The target is a DeoR/GlpR family DNA-binding transcription regulator from Bacillaceae, or possibly one domain of it.

Target sequence: MWVDILFTSAYAFNLKDGLTDFSYYEVELKRKMVSVSNKIIALLDHSKMDKSSIATFAKTEEIDLLITDKEPTTEIIQYFHDEGKNLEIAK

The starting design was a 70-residue minibinder: DEDEKDDDDDLKAFKDSFDDALNNDGKPAKIKTGGRKIAIPLNFSDGDADVIEKLLKLALKVAKEYKKDD

Predicted structure:
Amino acid sequence: MWVDILFTSAYAFNLKDGLTDFSYYEVELKRKMVSVSNKIIALLDHSKMDKSSIATFAKTEEIDLLITDKEPTTEIIQYFHDEGKNLEIAK
Amino acid sequence: DEDEKDDDDDLKAFKDSFDDALNNDGKPAKIKTGGRKIAIPLNFSDGDADVIEKLLKLALKVAKEYKKDD
């Protein structure tokens, strides 16, 4: 089975650690889903930004699009811009 | 050469999969929308419901714009 688009959440995200989660079970499951997916779209509300949890299931560079509810820090905006990737703010 | 799919069915399937994921206590859900395989591991257990809904509405818009190689 493969996936064209994976919309994934995370307990925490930052540029250094990427998408992280609290449970090794969740990390293992999400890593499998990432590995079979063509596009990775992160759905993160602002409360998840600049945090880290137990383990990474997707590196920052594996994210194709970040969708969030508020403008994140300048560093995050600049990263996605410099990488030619999209960042969308849900209003 | 009209290659139009039933976009309303895709939106309904996406919303139904969201409701289905809530019934599964935030377990990952897999959905099919117009021949696209979309997965949403919905474990927003500590998220604001209004915020989650806004994120999902934008996600659906993005999914409609995503061109699948069919």

The site comprised a target strand running from D4 to T8, a largely hydrophobic face including target F7, L43, L65 and I67, and a helix carrying target E26, L29, K30 and M33. The binder laid its second strand alongside the target strand and its second helix across the hydrophobic face.

All structures and binding outcomes here were computed predictions, and none was measured. Each step made one or more replacements in the incumbent, the best design up to that point. Target residues are always labelled as such, and all others belong to the binder.

## Step 1: P41L

Relative to the starting design, P41L strengthened the predicted association with the target. The proline, in the second strand, had rested against target L6, T8 and K30. Leucine kept those contacts, reached target M33, and formed backbone hydrogen bonds with target F7, T8 and S9. Next door, L42 settled against target T8, S9 and L43, although P28 lost target M33 and K30 lost target M1.

Proline has no amide hydrogen to donate, so removing it probably let the strands pair further. P41L was carried forward.

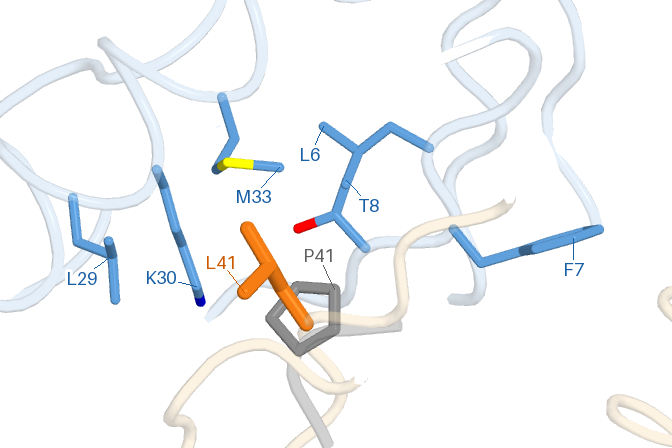
P41L beside target L6, F7, T8, K30 and M33, with the old side chain in gray, the new one in orange and target residues in blue. Here and below, any dashes link polar atoms that lie close in one sampled model; a bond that most other predictions lack is treated as absent in the text.

## Step 2: K37T and L41Q

K37T with L41Q rendered the binder, in the prediction, more potent at binding than the incumbent. Both positions lay in the second strand and kept their backbone pairing. Threonine added a contact with target V3, while glutamine covered the same residues as leucine and hydrogen-bonded to target T8. Elsewhere, F18 met target F7 and P28 left target L29.

The β-branched threonine suits a strand, and glutamine can pack while offering a polar tip, so either could have helped. Both were kept.

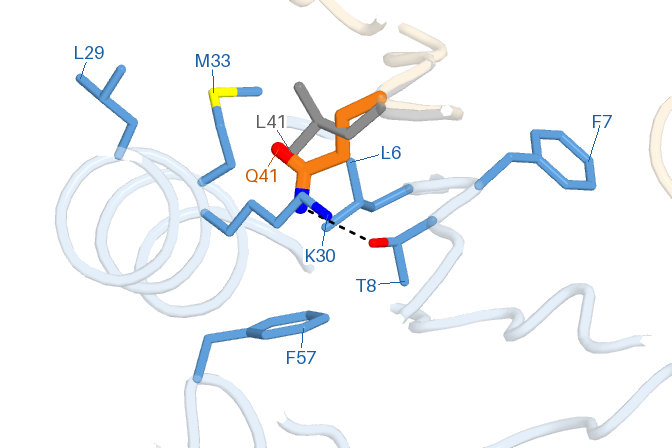
L41Q among target L6, F7, T8, L29, K30 and M33.

## Step 3: A59S

My guess from the modelling was that A59S strengthened binding. In the second helix, alanine had touched target F7 and L43, whereas serine touched only the phenylalanine. I40 took over from F18 against target F7, and L42 lost target T8 and S9.

No hydrogen bond to the target appeared for the new hydroxyl, so the contacts did not readily explain the gain. The serine joined the incumbent.

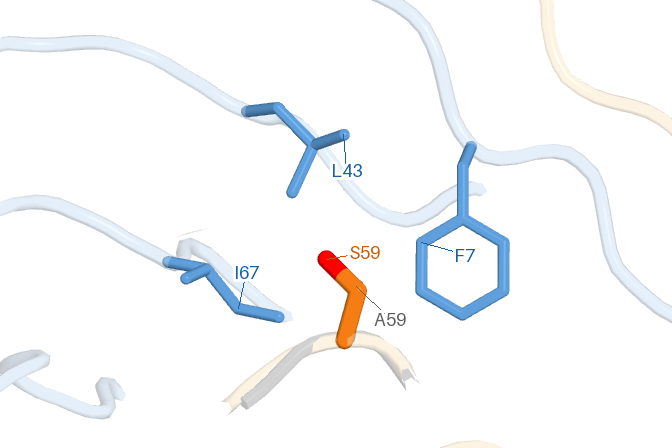
A59S with target F7, L43 and I67.

## Step 4: L55H

For the L55H variant, binding was expected to be weaker than the incumbent's. Leucine had projected from the second helix onto target I67 and T68. Histidine retained both, added target A90 and hydrogen-bonded to the backbone of target T68. V62 also gained target I41, but F44 came away from target S9 and L43, and L58 from target A90.

A flat, polar ring probably fitted this patch less well than leucine, at a cost the hydrogen bond could not repay. L55 stayed.

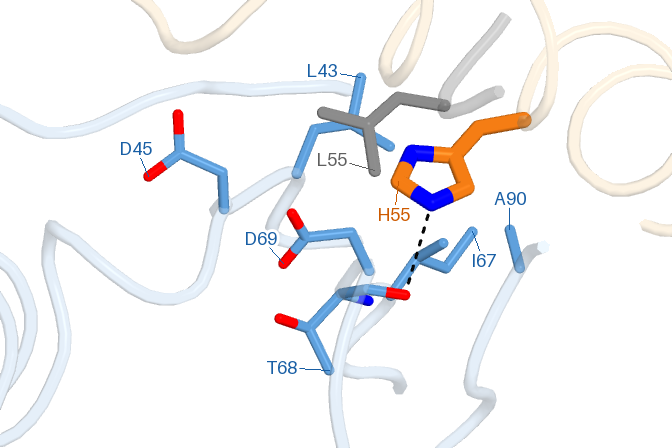
L55H near target L43, I67, T68, D69 and A90.

## Step 5: L58Q

The thing to know about L58Q is that it left the predicted interaction about where it was. One helical turn beyond L55, the leucine had lain against target I67, E88, I89 and A90. Glutamine held all but target I89, and F18 picked up target L43.

This position seemed to tolerate a polar end on a side chain long enough to pack. With no clear gain, the incumbent stood.

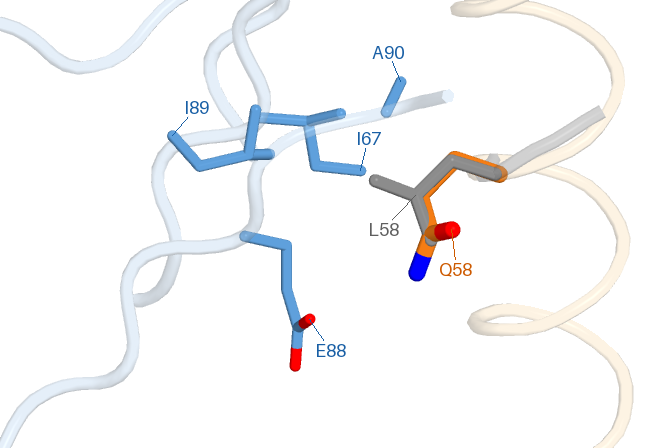
L58Q facing target I67, E88, I89 and A90.

## Step 6: I38L

Relative to the incumbent, I38L weakened the modelled association. Isoleucine, in the second strand, had sat against target I5 and F7, while leucine only grazed these and target V3. D25 also came close to the like charge of target E26.

The two side chains are isomers, which pointed to shape as the likely cause: moving the branch outward appeared to loosen the fit. The replacement was dropped.

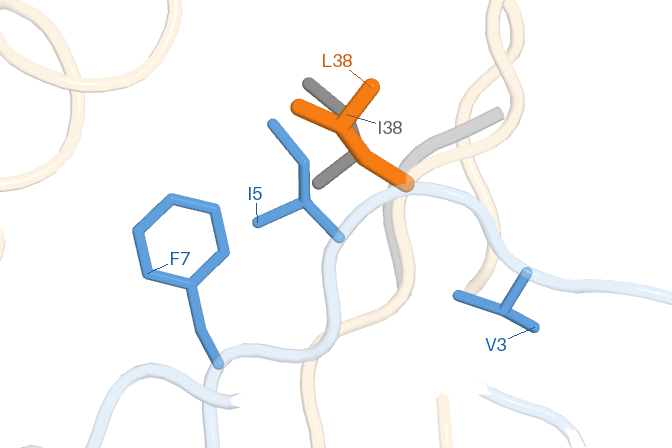
I38L alongside target V3, I5 and F7.

## Step 7: P28V and G47V

Together, P28V and G47V were predicted to make the binder more potent at binding than the incumbent. Both were loop positions. V28 touched target M33 as the proline had, and V47 reached target D45 where glycine had made no lasting contact. S45 gained a backbone hydrogen bond to target K48 and F18 met target L43, while Q41 lost its contacts with target L6 and T8.

Valine at 47 may have added surface and steadied its loop, but its effect could not be separated from that of P28V. Both went forward.

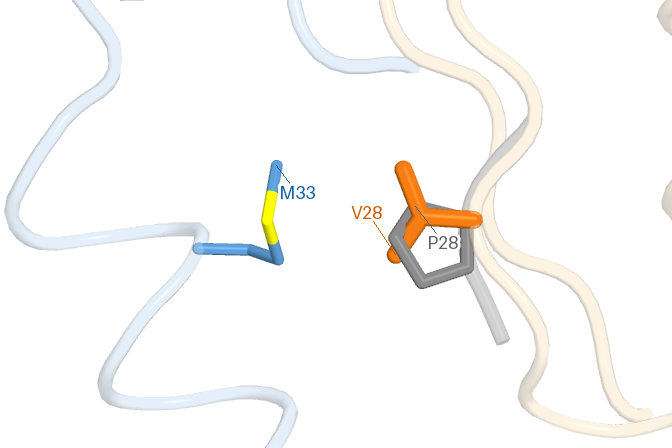
P28V next to target M33.

## Step 8: D25P and Q41V

My reading of the prediction was that D25P with Q41V strengthened binding. Loop position 25 had no steady hold on the target before or after. V41 preserved the backbone pairing with target F7 and S9 and the contact with target K30, and restored packing against target T8. V28 gained target L29, though N43 lost hydrogen bonds to target S9, D21 and K30.

Valine favors strand geometry, while proline may have stiffened the loop and did remove an acid that could approach target E26. Either might account for the gain, and the pair entered the incumbent.

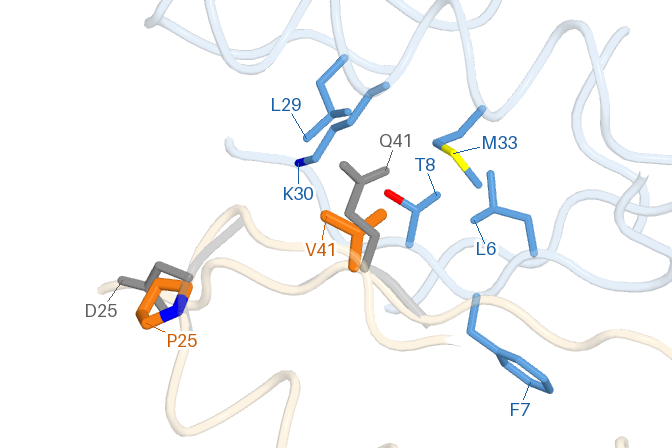
Q41V and D25P, shown with target L6, F7, T8, L29, K30 and M33.

## Step 9: R36L

For the R36L variant, expected binding was on par with the incumbent's. Early in the second strand, leucine leaned on target D4 just as arginine had. S45 lost its bond to target K48, and A63 its contact with target F7.

The arginine had formed no salt bridge with that aspartate, which may be why its charge was dispensable. R36L was not adopted.

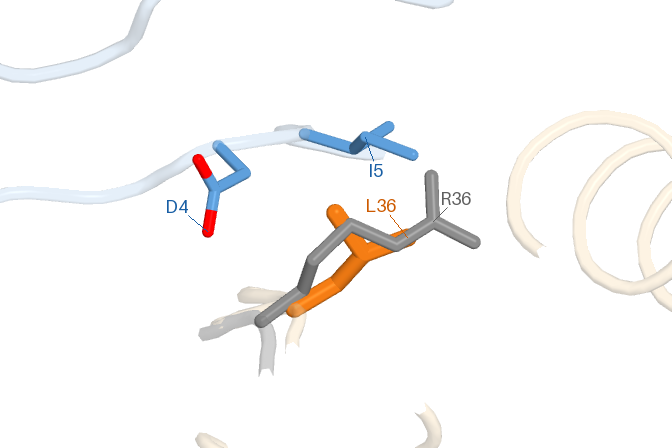
R36L beside target D4 and I5.

## Step 10: L55V

L55V greatly weakened the predicted interaction with the target. Valine still touched target I67, but exchanged target T68 for target L43. N43 regained hydrogen bonds to target S9 and K30 and V62 met target I41, while S45 lost its bond to target K48.

Valine is shorter than leucine and less comfortable in a helix. Taken with the histidine result, this suggested that the position needed leucine's reach and shape as well as its hydrophobicity. The incumbent kept L55.

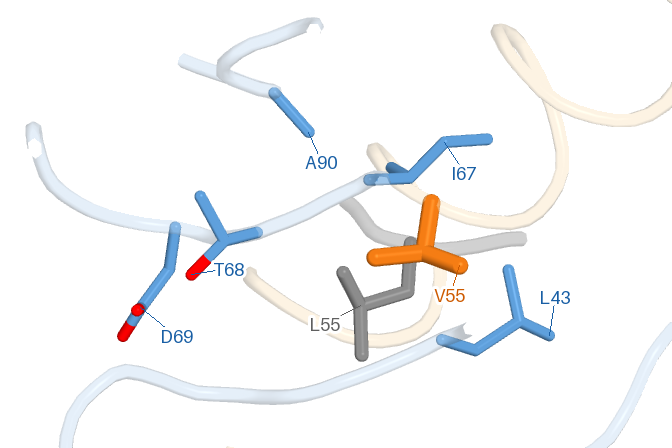
L55V among target L43, I67, T68, D69 and A90.

## Step 11: V51T

Relative to the incumbent, V51T did not appreciably alter the computed association. Both side chains lay against target D69 from the early part of the second helix, and no other contact changed.

Threonine is nearly the same shape as valine, and its hydroxyl found no hydrogen bond to the target, so it presumably did the same job. V51 remained.

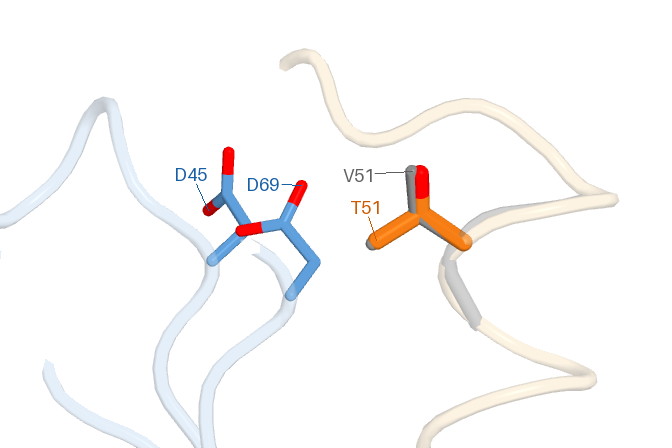
V51T with target D45 and D69.

## Step 12: K30T

K30T left the binder about as potent at binding as the incumbent, by prediction. The lysine had reached from the first strand to target M1, whereas threonine made no persistent contact. Hydrogen bonds from N43 to target E26 and from S45 to target K48 also disappeared.

These contacts apparently contributed little. The replacement was not retained.

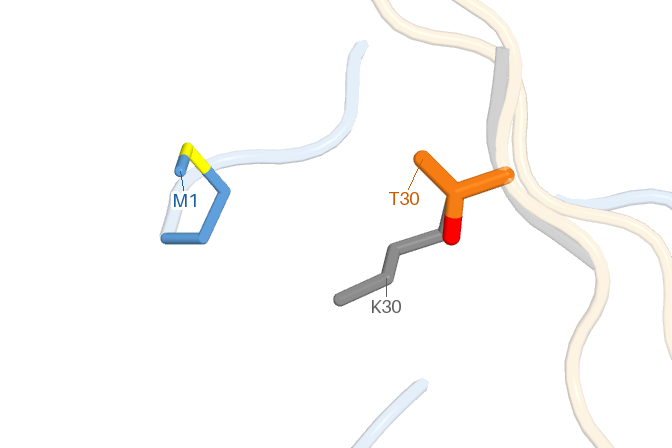
K30T near target M1.

## Step 13: G26W and I38V

Going by the model, G26W with I38V weakened binding severely. The loop glycine had only brushed target E26 and L29, and tryptophan lay against target Y25 instead. V38 still touched target I5 and F7, but V41 lost its packing on target T8.

The loop may have needed glycine's backbone freedom, or the smaller valine may have filled the space at 38 less well. The contacts did not settle which mattered, and both replacements were discarded.

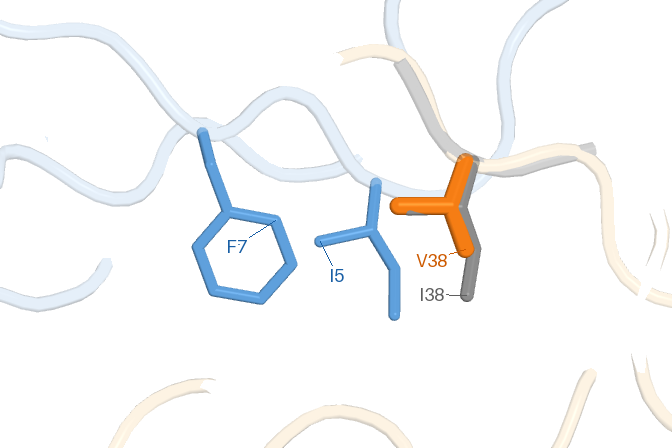
I38V against target I5 and F7.

## Step 14: L58K

For the L58K variant, binding was expected to be much the same as the incumbent's. Lysine kept the leucine's contacts with target I67, E88 and A90 and added a salt bridge to that glutamate.

As with glutamine, the aliphatic stem probably stood in for leucine. Surface salt bridges often yield little because both charges must shed water to pair. The incumbent was unchanged.

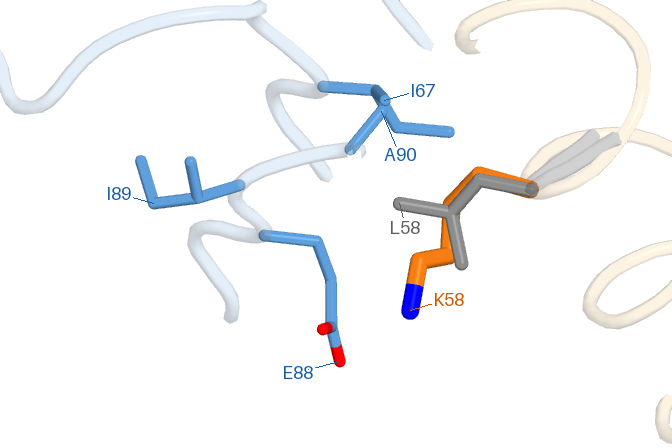
L58K facing target I67, E88, I89 and A90.

## Step 15: L58K and A63L

The thing to know about L58K combined with A63L is that it left the modelled interaction essentially alone. K58 again packed as leucine had and bridged to target E88. Further along the helix, A63 had touched target F7, whereas leucine merely skimmed target I5. I38 lost target I5, and S45 its bond to target K48.

Since L58K alone had been neutral, the extra bulk at 63 seemed to bring no net benefit either. Neither was kept.

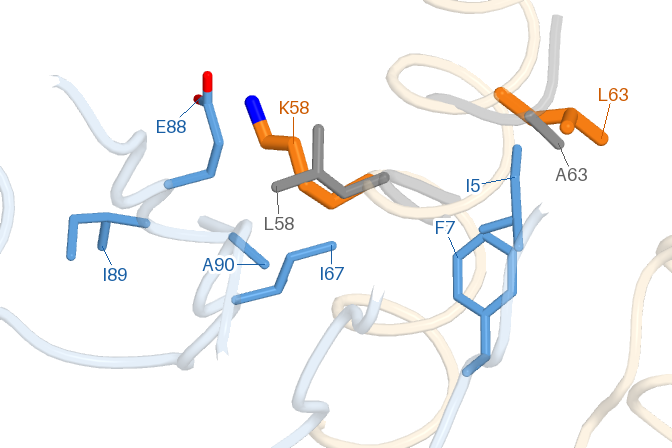
L58K and A63L with target I5, F7, I67, E88 and A90.

## Step 16: D50K

Relative to the incumbent, D50K made no real difference to the predicted association. Neither residue at this position in the second helix engaged the target steadily. In the preceding loop, target K48 traded its hydrogen bond with S45 for a salt bridge with D46.

The charge reversal was probably tolerated because it lay off the contact surface. D50 stayed.

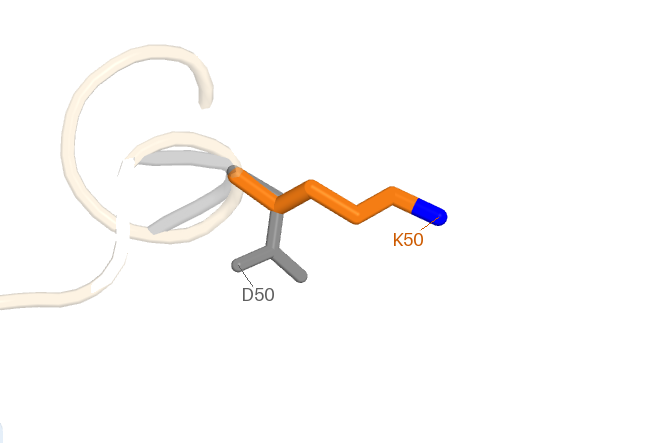
D50K, with no target residue close enough to be drawn.

## What the target wants

The best design overall emerged from step 8 and differed from the start by D25P, P28V, K37T, P41V, G47V and A59S. It was predicted to bind far better than the starting design, with a confidently modelled interface.

Final sequence: DEDEKDDDDDLKAFKDSFDDALNNPGKVAKIKTGGRTIAIVLNFSDVDADVIEKLLKLSLKVAKEYKKDD

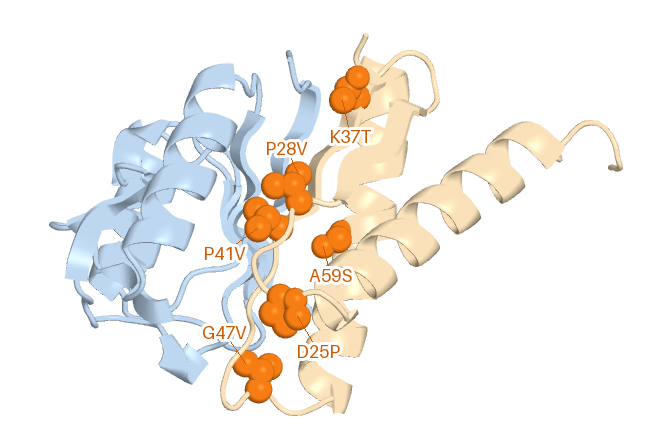
The whole final complex, with the target in pale blue, the binder in pale orange and side chains that differ from the start as orange spheres.

The predictions favored a binder strand that paired through T37, A39 and V41 with the target backbone from D4 to S9. Position 41 appeared to need a free backbone amide, which leucine, glutamine and valine all supplied. Among side chains, the clearest preferences were for isoleucine at 38, against target I5 and F7, and leucine at 55, against target I67 and T68. Target F7 was further enclosed by F14, I40, A63 and S59, where serine was preferred to alanine. P25, V28, T37 and V47 were favored only as members of paired replacements.

Position 58 accepted leucine, glutamine or lysine, and the replacements tried at 30, 36, 50 and 51 changed predicted binding little. The predictions argued against proline at 41, histidine or valine at 55, leucine at 38, and the combination of G26W with I38V. Overall, they favored extended strand pairing and well-fitted aliphatic side chains over an added salt bridge at the rim.